Q: A lysine projects from a helix in the middle of this site, on a helix-turn-helix DNA binding domain protein from Micrococcaceae. The binder is an antibody Fv.

The target sequence is: MRRMSNVQTTSIASYQGLPLSARQTAVRRAITKLGAACNQQIADHLGVPVNQVTGRVFELREAGAVIESHKGLWKPTGRTVIYWKIAPAPVATASPAGPA

The starting design is: VH: EVQLVQSGAEVKKPGSSVKVSCKASGGSFSNLPISWVRQAPGQGLEWMGAIIPITDKTNYAQKFQGRVTITADESTSTAYMELSSLRSEDTAVYYCARESPGLKGADYWGQGTLVTVSS VL: NFMLTQPHSVSESPGKTVTISCTRSSGSIISNFVQWYQQRPGSAPTTVIYEGGRRPSGVPDRFSGSIDSSSNSASLTISGLKTEDEADYYCQSLDEDIIEDIFGGGTKLTVL

Predicted complex (target, then binder):
């Protein structure tokens, strides 16, 4: 019974309190603001080349912070690309808590 | 250089709606959020919501949810904010602002549009 | 949901230094970047600090920003005060949980 759901607890703590680099933080915040976003959209939003975004998205996915939302058209190029979203929080067990 | 030009001042009756336009020129329109911020006389800045024009994704402040509609027309580089069910406390200057690349807040602001709600 | 609390007003003499505080009510001030806006009477706001301490092009280096995690606050410091610095100043940060830009209540700076 100890360390129930270490993976989920670790993901929550890592996801919420990840010691992210400045670039990783910028990419995560861009995805948060944009909702679902493709790499080029993130790059345009941050004002950086897309190759600086792809590595950060990979790292955020490995950390469990970012997942695929869907595939969809990117209007400026007409190509189908992957759209990324912030990973949903794990389902928390409700705890009856008193006032305080 | 980026410029945001807003529609002119309006006088409205309670219960009606207002739609303010914000035309962007000189720079990227579709890729950066356009925010709407209002300021009642003698009061502070109050964020109302924003749109990302290329995806039409909107976010609204909870206070205005259900009364505000923000839209964008990429072909004219124009954003719109419509506020319905107007009350006298909605009297304010309404600003549009373009968000900076890199989540740095707003880097360009429109000149403001005074909306006066009175009988 | 959090609030950003600023003093209602501050005043100081030309040539002196003033600091305007911005305290976050819940969650950490470092969870998101803090911006500072200057608004002169009758004008739209302009950015004087972003990312807690960086200056846009054209903003004098006498404007500086800092973050204090222990008091959960951000600060705008203006040194060498000039009469043209008389304005309202607003801090702002993103609330990531509700996707809202939260403004502080504003601080009126008077340069006497």
């Amino acid at each position: 019974m100890r360390r129930m759901s270490n993976v989920q607890t670790t993901s929550i703590a890592s996801y919420q309190g990840l010691p992210l680099s400045a670039r990783q933080t910028a990419v995560r915040r861009a995805i948060t603001k944009l909702g679902a976003a493709c790499n080029q959209q993130i790059a345009d939003h941050l004002g950086v080349p897309v190759n600086q975004v792809t590595g950060r998205v990979f790292e955020l996915r490995e950390a469990g912070a970012v997942i695929e939302s869907h595939k969809g058209l990117w209007k400026p190029t007409g190509r189908t690309v992957i759209y990324w979203k912030i990973a949903p929080a794990p389902v928390a067990t409700a705890s009856p808590a008193g006032p305080a | 250089e980026v410029q945001l030009v807003q529609s002119g001042a309006e006088v409205k009756k309670p219960g009606s709606s207002v739609k303010v336009s914000c035309k962007a020129s000189g720079g990227s329109f579709s890729n950066l959020p356009i925010s709407w911020v209002r300021q009642a006389p003698g009061q502070g800045l109050e964020w109302m919501g924003a749109i990302i024009p290329i995806t039409d994704k909107t976010n609204y402040a909870q206070k205005f949810q259900g009364r505000v509609t923000i839209t964008a027309d990429e072909s004219t580089s124009t954003a719109y904010m419509e506020l319905s069910s107007l009350r006298s406390e909605d009297t304010a200057v309404y600003y549009c602002a373009r968000e900076s690349p890199g989540l740095k807040g707003a880097d360009y602001w429109g000149q403001g549009t005074l909306v006066t709600v009175s009988s | 949901n959090f609030m950003l609390t600023q003093p209602h007003s501050v005043s100081e003499s030309p040539g002196k230094t003033v600091t305007i505080s911005c305290t976050r009510s819940s969650g950490s001030i470092i969870s998101n970047f803090v911006q500072w806006y200057q608004q002169r009477p009758g004008s739209a706001p302009t950015t004087v600090i972003y990312e807690g301490g960086r200056r846009p092009s054209g903003v004098p280096d006498r404007f500086s920003g800092s973050i204090d995690s222990s008091s959960n606050s951000a600060s705008l410091t203006i040194s060498g005060l000039k009469t043209e610095d008389e304005a309202d100043y607003y801090c702002q940060s993103l609330d990531e949980d509700i996707i809202e830009d939260i403004f502080g209540g504003g601080t009126k700076l008077t340069v006497l």

How do they meet?

A: Every structure and outcome here comes from computation, not measurement. Numbering runs sequentially along each chain; HC and LC mark the binder's heavy and light chains, and unmarked residues are the target's.

That lysine, Lys33, forms salt bridges with HC Glu99 and LC Asp101. LC Glu96 pairs with Arg28 and Arg29, and HC Glu74 with Lys75. The HC CDR1 loop lies against Asp44 and His45, while HC CDR2 covers Leu34, Trp74 and Pro76.

Q: Does HC Leu103→Tyr/LC Ile99→Tyr improve binding, or is it a liability?

A: It's a predicted liability, so the starting design stays. In the CDR3 loops, HC Leu103 nestles among Arg29, Ala30, Lys33 and His45, while LC Ile99 grazes Thr32. The mutant cannot be placed reliably. A tyrosine may crowd the leucine's niche, but either substitution could be responsible.

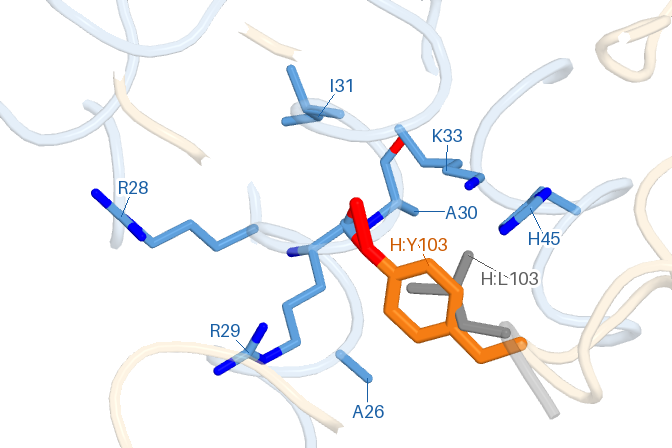
HC Leu103→Tyr, with the old side chain gray, the new one orange and target residues including Arg29, Lys33 and His45 blue. In every panel, a dashed line is a polar contact in that particular model; only those that persist from model to model count as bonds in the text.

Q: What does LC Ile99→Thr do to affinity?

A: It leaves predicted affinity about the same and isn't kept. Threonine, like isoleucine, only brushes Thr32, suggesting that little rests on this side chain. HC Gly102 gains a backbone hydrogen bond with Leu46, without evident benefit.

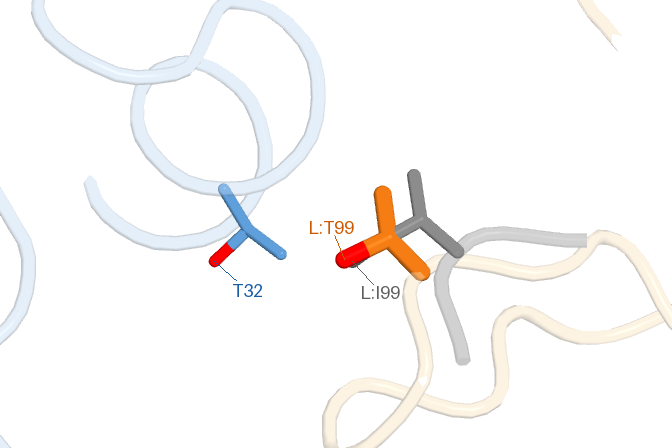
LC Ile99→Thr beside target Thr32.

Q: After HC Leu32→His/LC Phe33→Leu, does the antibody bind more or less avidly?

A: More avidly, by prediction, making this the best design so far. In LC CDR1, leucine packs against Arg29, which phenylalanine hardly reaches. The pose shifts, and HC positions 32 and 33 both lose their packing on His45. These mixed changes don't show which substitution helps.

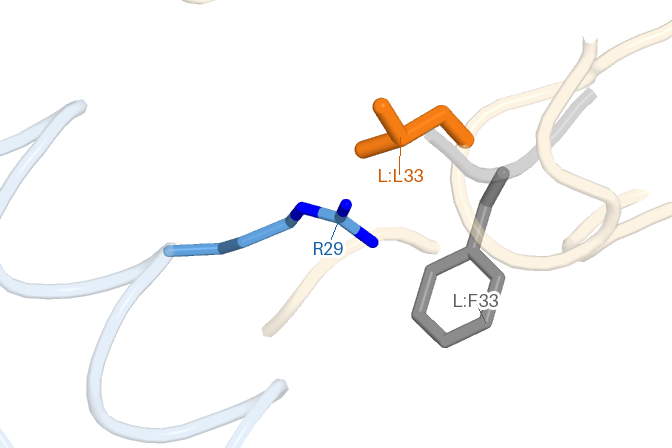
LC Phe33→Leu beside target Arg29.

Q: Would HC Gly102→Lys/LC Glu96→Asp bind any differently from that design?

A: Yes, far more weakly in the prediction, so it's dropped. Beforehand, the HC Gly102 backbone hydrogen-bonds to His45 and LC Glu96 pairs with Arg28; afterwards, no dependable pose emerges. Lysine adds bulk and positive charge near a basic surface, and aspartate shortens the acid's reach. Either might hurt.

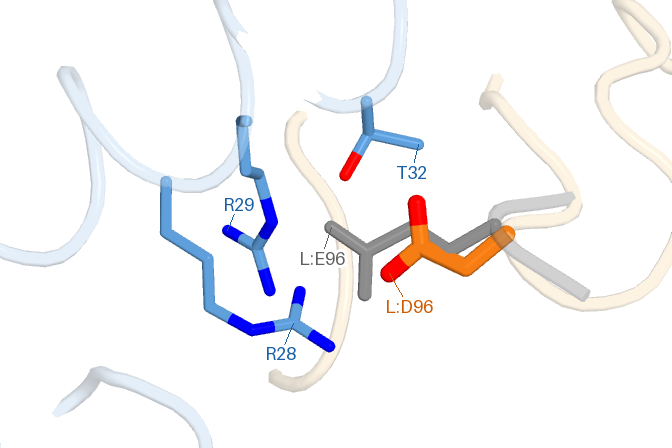
LC Glu96→Asp laid onto the earlier pose, with target Arg28, Arg29 and Thr32.

Q: Is HC Pro33→Gln an improvement or a liability?

A: A large predicted liability, and it isn't retained. The proline only skims His45, yet without it the binding arrangement becomes uncertain. So slight a contact doesn't explain the loss; perhaps the rigid ring holds HC CDR1 in shape.

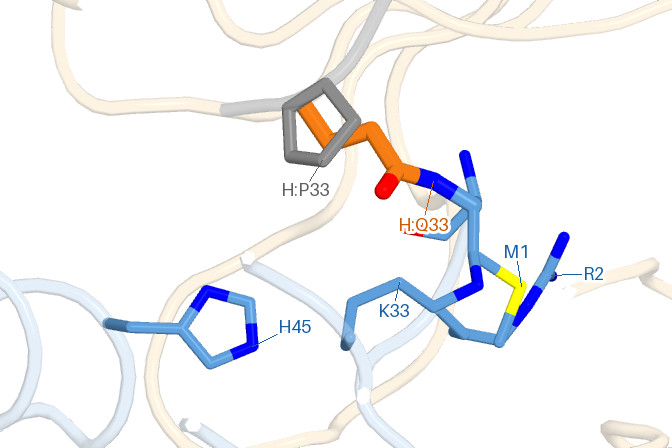
HC Pro33→Gln with target residues including Lys33 and His45.

Q: How does HC Gly102→Leu/LC Ile30→Val affect affinity?

A: It reduces computed affinity, and neither substitution stays. HC Gly102 offers its backbone to His45, whereas LC Ile30 scarcely meets Arg29. The mutant has no trustworthy pose. Both mutants replacing this glycine fare poorly, hinting that the loop needs its smallness or flexibility, though neither isolates it.

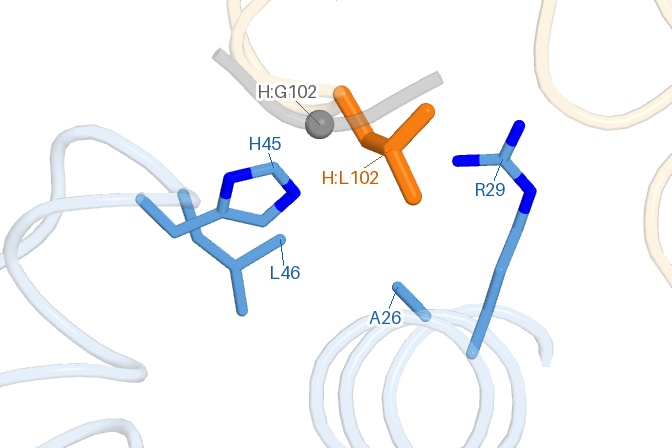
HC Gly102→Leu with target Ala26, Arg29, His45 and Leu46.

Q: With LC Leu33→Phe/LC Gly53→Asn, is binding more or less avid?

A: More avid, as modelled, and both carry forward. The restored phenylalanine rests on Thr25, where the leucine lies against Arg29. LC position 53, in CDR2, makes no lasting contact either way. As the pose shifts, HC Pro33 regains His45 and HC Glu74 loses its bridge to Lys75. Neither substitution can be credited alone.

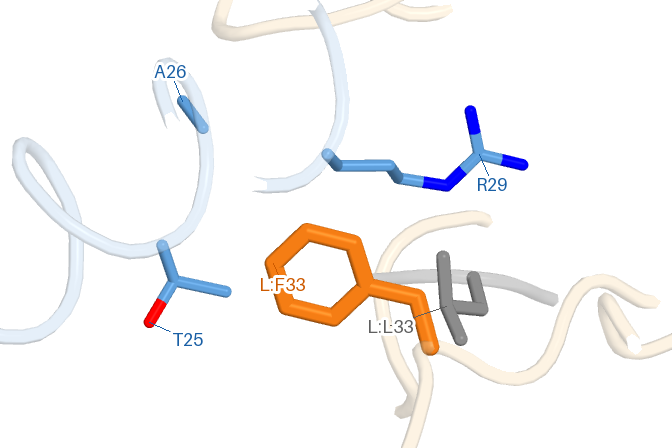
LC Leu33→Phe with target Thr25, Ala26 and Arg29.

Q: Would HC Ile52→Val bind any differently from the best design so far?

A: Yes, it's expected to bind more strongly, and valine is kept. Both side chains pack against Leu34, but the bridge from HC Glu74 to Lys75 returns and LC Ile30 meets Ser14. Trimming one carbon may let the antibody settle better while preserving the hydrophobic contact.

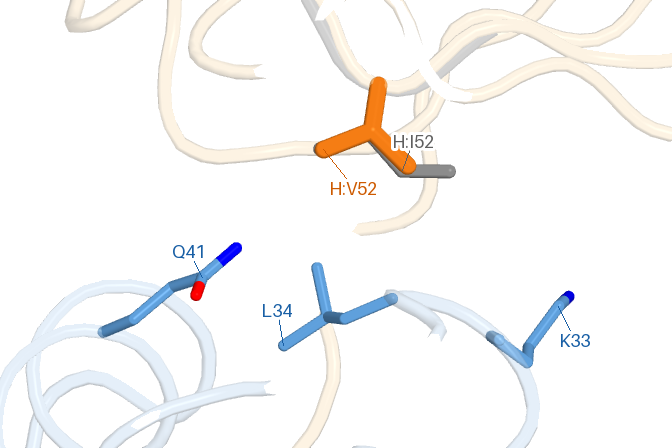
HC Ile52→Val, the old binder laid onto the new pose, with target Lys33, Leu34 and Gln41.

Q: Does LC Asp101→Arg help binding or harm it?

A: It harms predicted binding greatly, so aspartate stays. This CDR3 acid forms a salt bridge with Lys33, and the mutant finds no convincing placement. Arginine probably turns that attraction into repulsion.

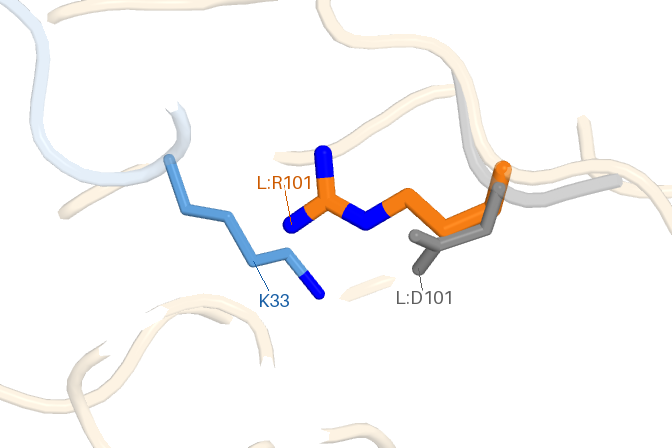
LC Asp101→Arg laid onto the earlier pose, beside target Lys33.

Q: What does HC Val52→Lys/LC Ile30→Leu do to affinity?

A: It sharply reduces modelled affinity and is set aside. The lysine still touches Leu34 but also lies against Lys33 and Gly35, and HC Ile54 loses Trp74 and Lys75. LC position 30 trades backbone hydrogen bonds with Ala13 and Ser14 for packing on Ile12 and Ala13. A long cation beside Lys33 plausibly disturbs HC CDR2, though the LC substitution may contribute.

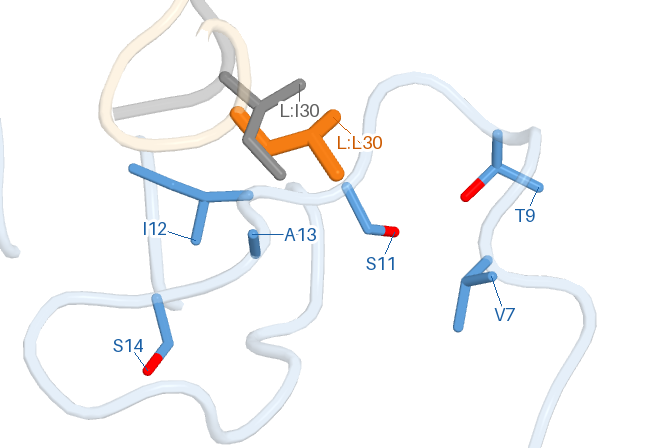
LC Ile30→Leu with target residues including Ile12, Ala13 and Ser14.

Q: After HC Ile54→Ala/LC Asn32→Leu, is the target held more or less avidly?

A: Less avidly, the prediction says, so both are discarded. HC Ile54 packs against Trp74 and Pro76, with a backbone hydrogen bond to Lys75; alanine merely grazes Gln41 and Lys75. LC Asn32 hydrogen-bonds to Arg29 and packs against it; leucine has a backbone bond there and leans on Thr25. The pose shifts, taking HC His32 and HC Pro33 off His45. Lost hydrophobic cover or the lost amide could be the cause.

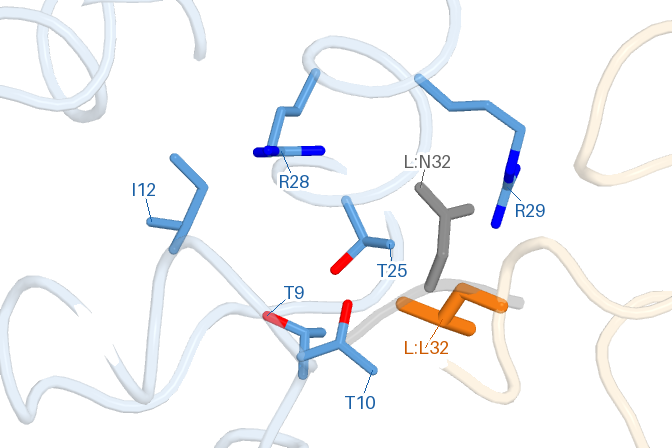
LC Asn32→Leu with target residues including Thr25, Arg28 and Arg29.

Q: Would LC Phe33→Leu on its own change binding?

A: No, predicted binding is essentially the same, and phenylalanine remains. Its ring now spans Ala22, Thr25, Ala26 and Arg29, while leucine keeps only Arg29. The pose shifts, HC Pro33 and HC Pro101 leave His45, and HC Glu99 loses Arg29. The contacts don't explain why this costs so little.

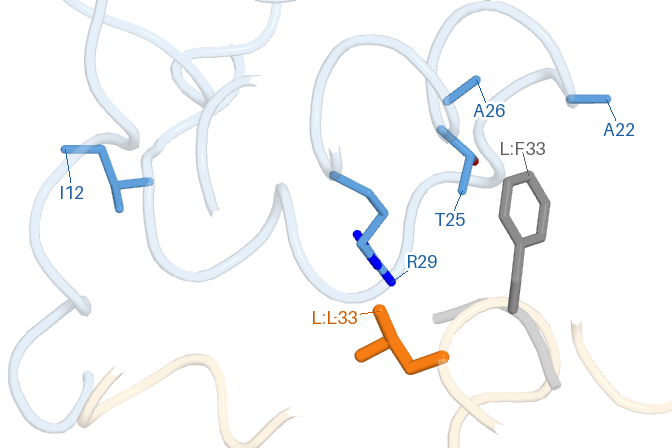
LC Phe33→Leu with target residues including Ala22, Thr25, Ala26 and Arg29.

Q: Does HC Asn31→Ile improve binding, or is it a liability?

A: It improves computed binding and joins the best design so far. Isoleucine keeps the packing on Asp44 but lacks asparagine's backbone hydrogen bond to His45. Elsewhere, HC Gly102 gains a backbone bond with Leu46, and LC Ile30 releases Ser14. The benefit may lie in how the loops sit, since isoleucine offers Asp44 no polar partner.

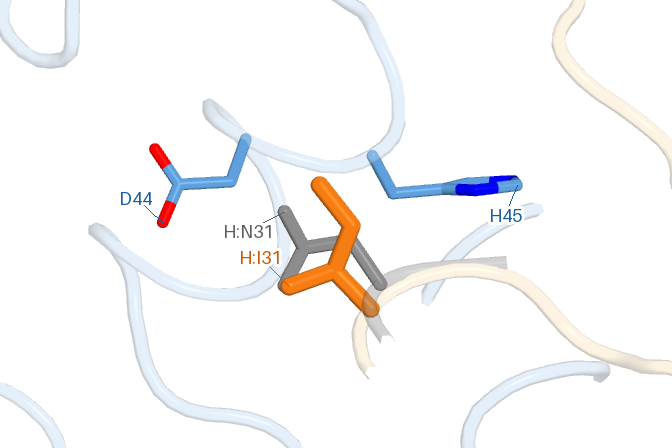
HC Asn31→Ile beside target Asp44 and His45.

Q: What happens to affinity with HC Ile31→Asn/HC His32→Tyr?

A: Predicted affinity falls steeply, so neither is adopted. Asparagine exchanges the Asp44 packing for a backbone bond to His45. HC His32 both packs against His45 and hydrogen-bonds to it; tyrosine keeps the packing but bonds to the Asp44 backbone instead. Undoing the previous gain probably explains part of the fall, and the larger ring may add to it.

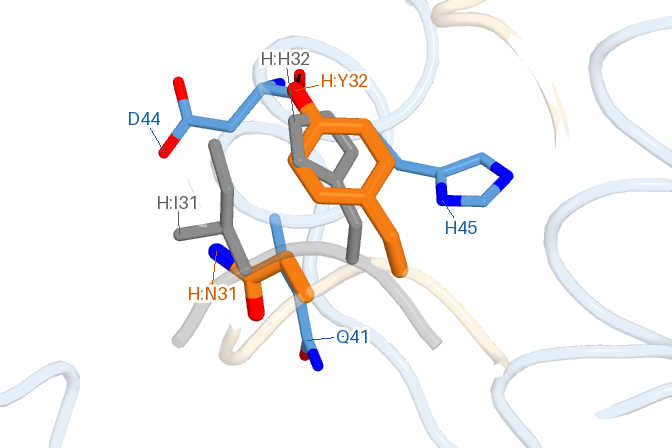
HC Ile31→Asn/HC His32→Tyr with target Gln41, Asp44 and His45.

Q: After HC Glu99→Ser, does the antibody bind more or less avidly?

A: Far less avidly, as modelled, so glutamate stays. From CDR3 it forms salt bridges with Arg29 and Lys33 and packs along the lysine. Serine is short and uncharged, which likely explains why the mutant has no reliable pose.

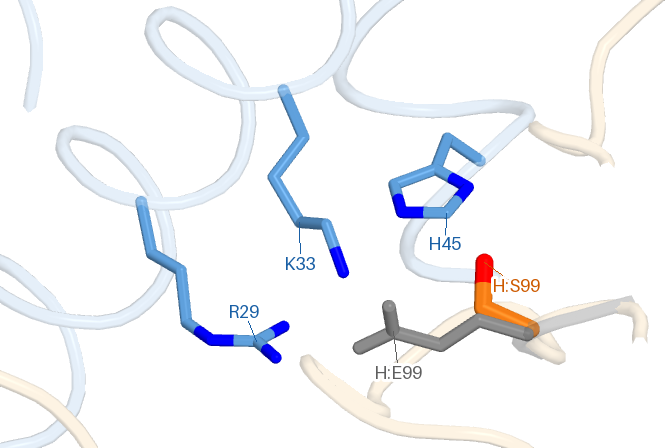
HC Glu99→Ser laid onto the earlier pose, with target Arg29, Lys33 and His45.

Q: Would HC Val52→Ile bind any differently from the best design so far?

A: Yes, more weakly by prediction, and valine is retained. Either residue sits against Leu34, so that contact doesn't separate them. The result agrees with the earlier, opposite substitution, suggesting that space here is limited.

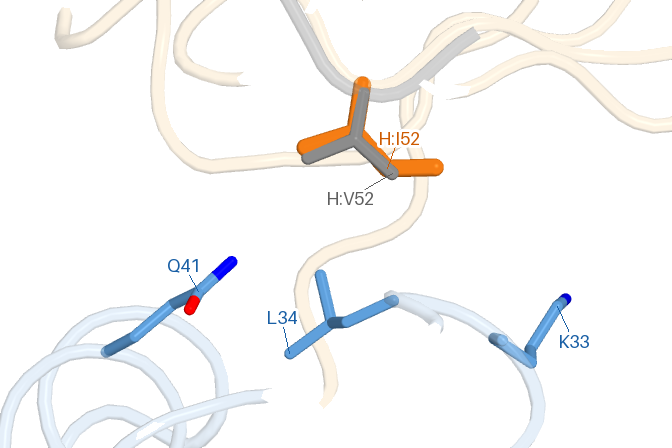
HC Val52→Ile with target Lys33, Leu34 and Gln41.

Q: Which design comes out best overall?

A: The one carrying HC Asn31→Ile/HC Leu32→His/HC Ile52→Val/LC Gly53→Asn. It is predicted to bind far better than the start, with a confidently modelled interface.

Its sequence is: VH: EVQLVQSGAEVKKPGSSVKVSCKASGGSFSIHPISWVRQAPGQGLEWMGAIVPITDKTNYAQKFQGRVTITADESTSTAYMELSSLRSEDTAVYYCARESPGLKGADYWGQGTLVTVSS VL: NFMLTQPHSVSESPGKTVTISCTRSSGSIISNFVQWYQQRPGSAPTTVIYEGNRRPSGVPDRFSGSIDSSSNSASLTISGLKTEDEADYYCQSLDEDIIEDIFGGGTKLTVL

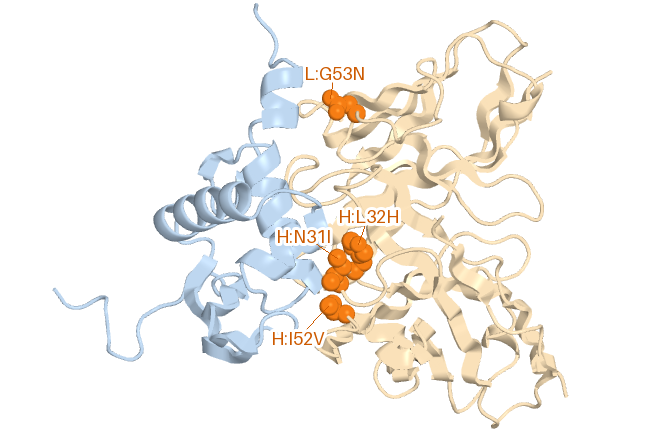
The whole final complex, with the target pale blue, the binder pale orange and side chains that differ from the start as orange spheres.

Q: What does this target want from a binder?

A: The predictions most clearly favor acids facing its basic helix: HC Glu99 for Arg29 and Lys33, and LC Asp101 for Lys33. They also favor a small hydrophobic valine at HC position 52 against Leu34, isoleucine at HC position 31 against Asp44, and proline at HC position 33 beside His45.

With less certainty, because the evidence comes from paired substitutions, they favor HC His32 at His45, HC Ile54 over Trp74 and Pro76, HC Gly102 against the Leu46 backbone, LC Asn32 at Arg29 and LC Glu96 at Arg28. LC position 33 accepts phenylalanine or leucine, and LC position 99 isoleucine or threonine.

They argue against removing the acids around Lys33, bringing positive charge near it and, more tentatively, enlarging HC positions 102 and 103.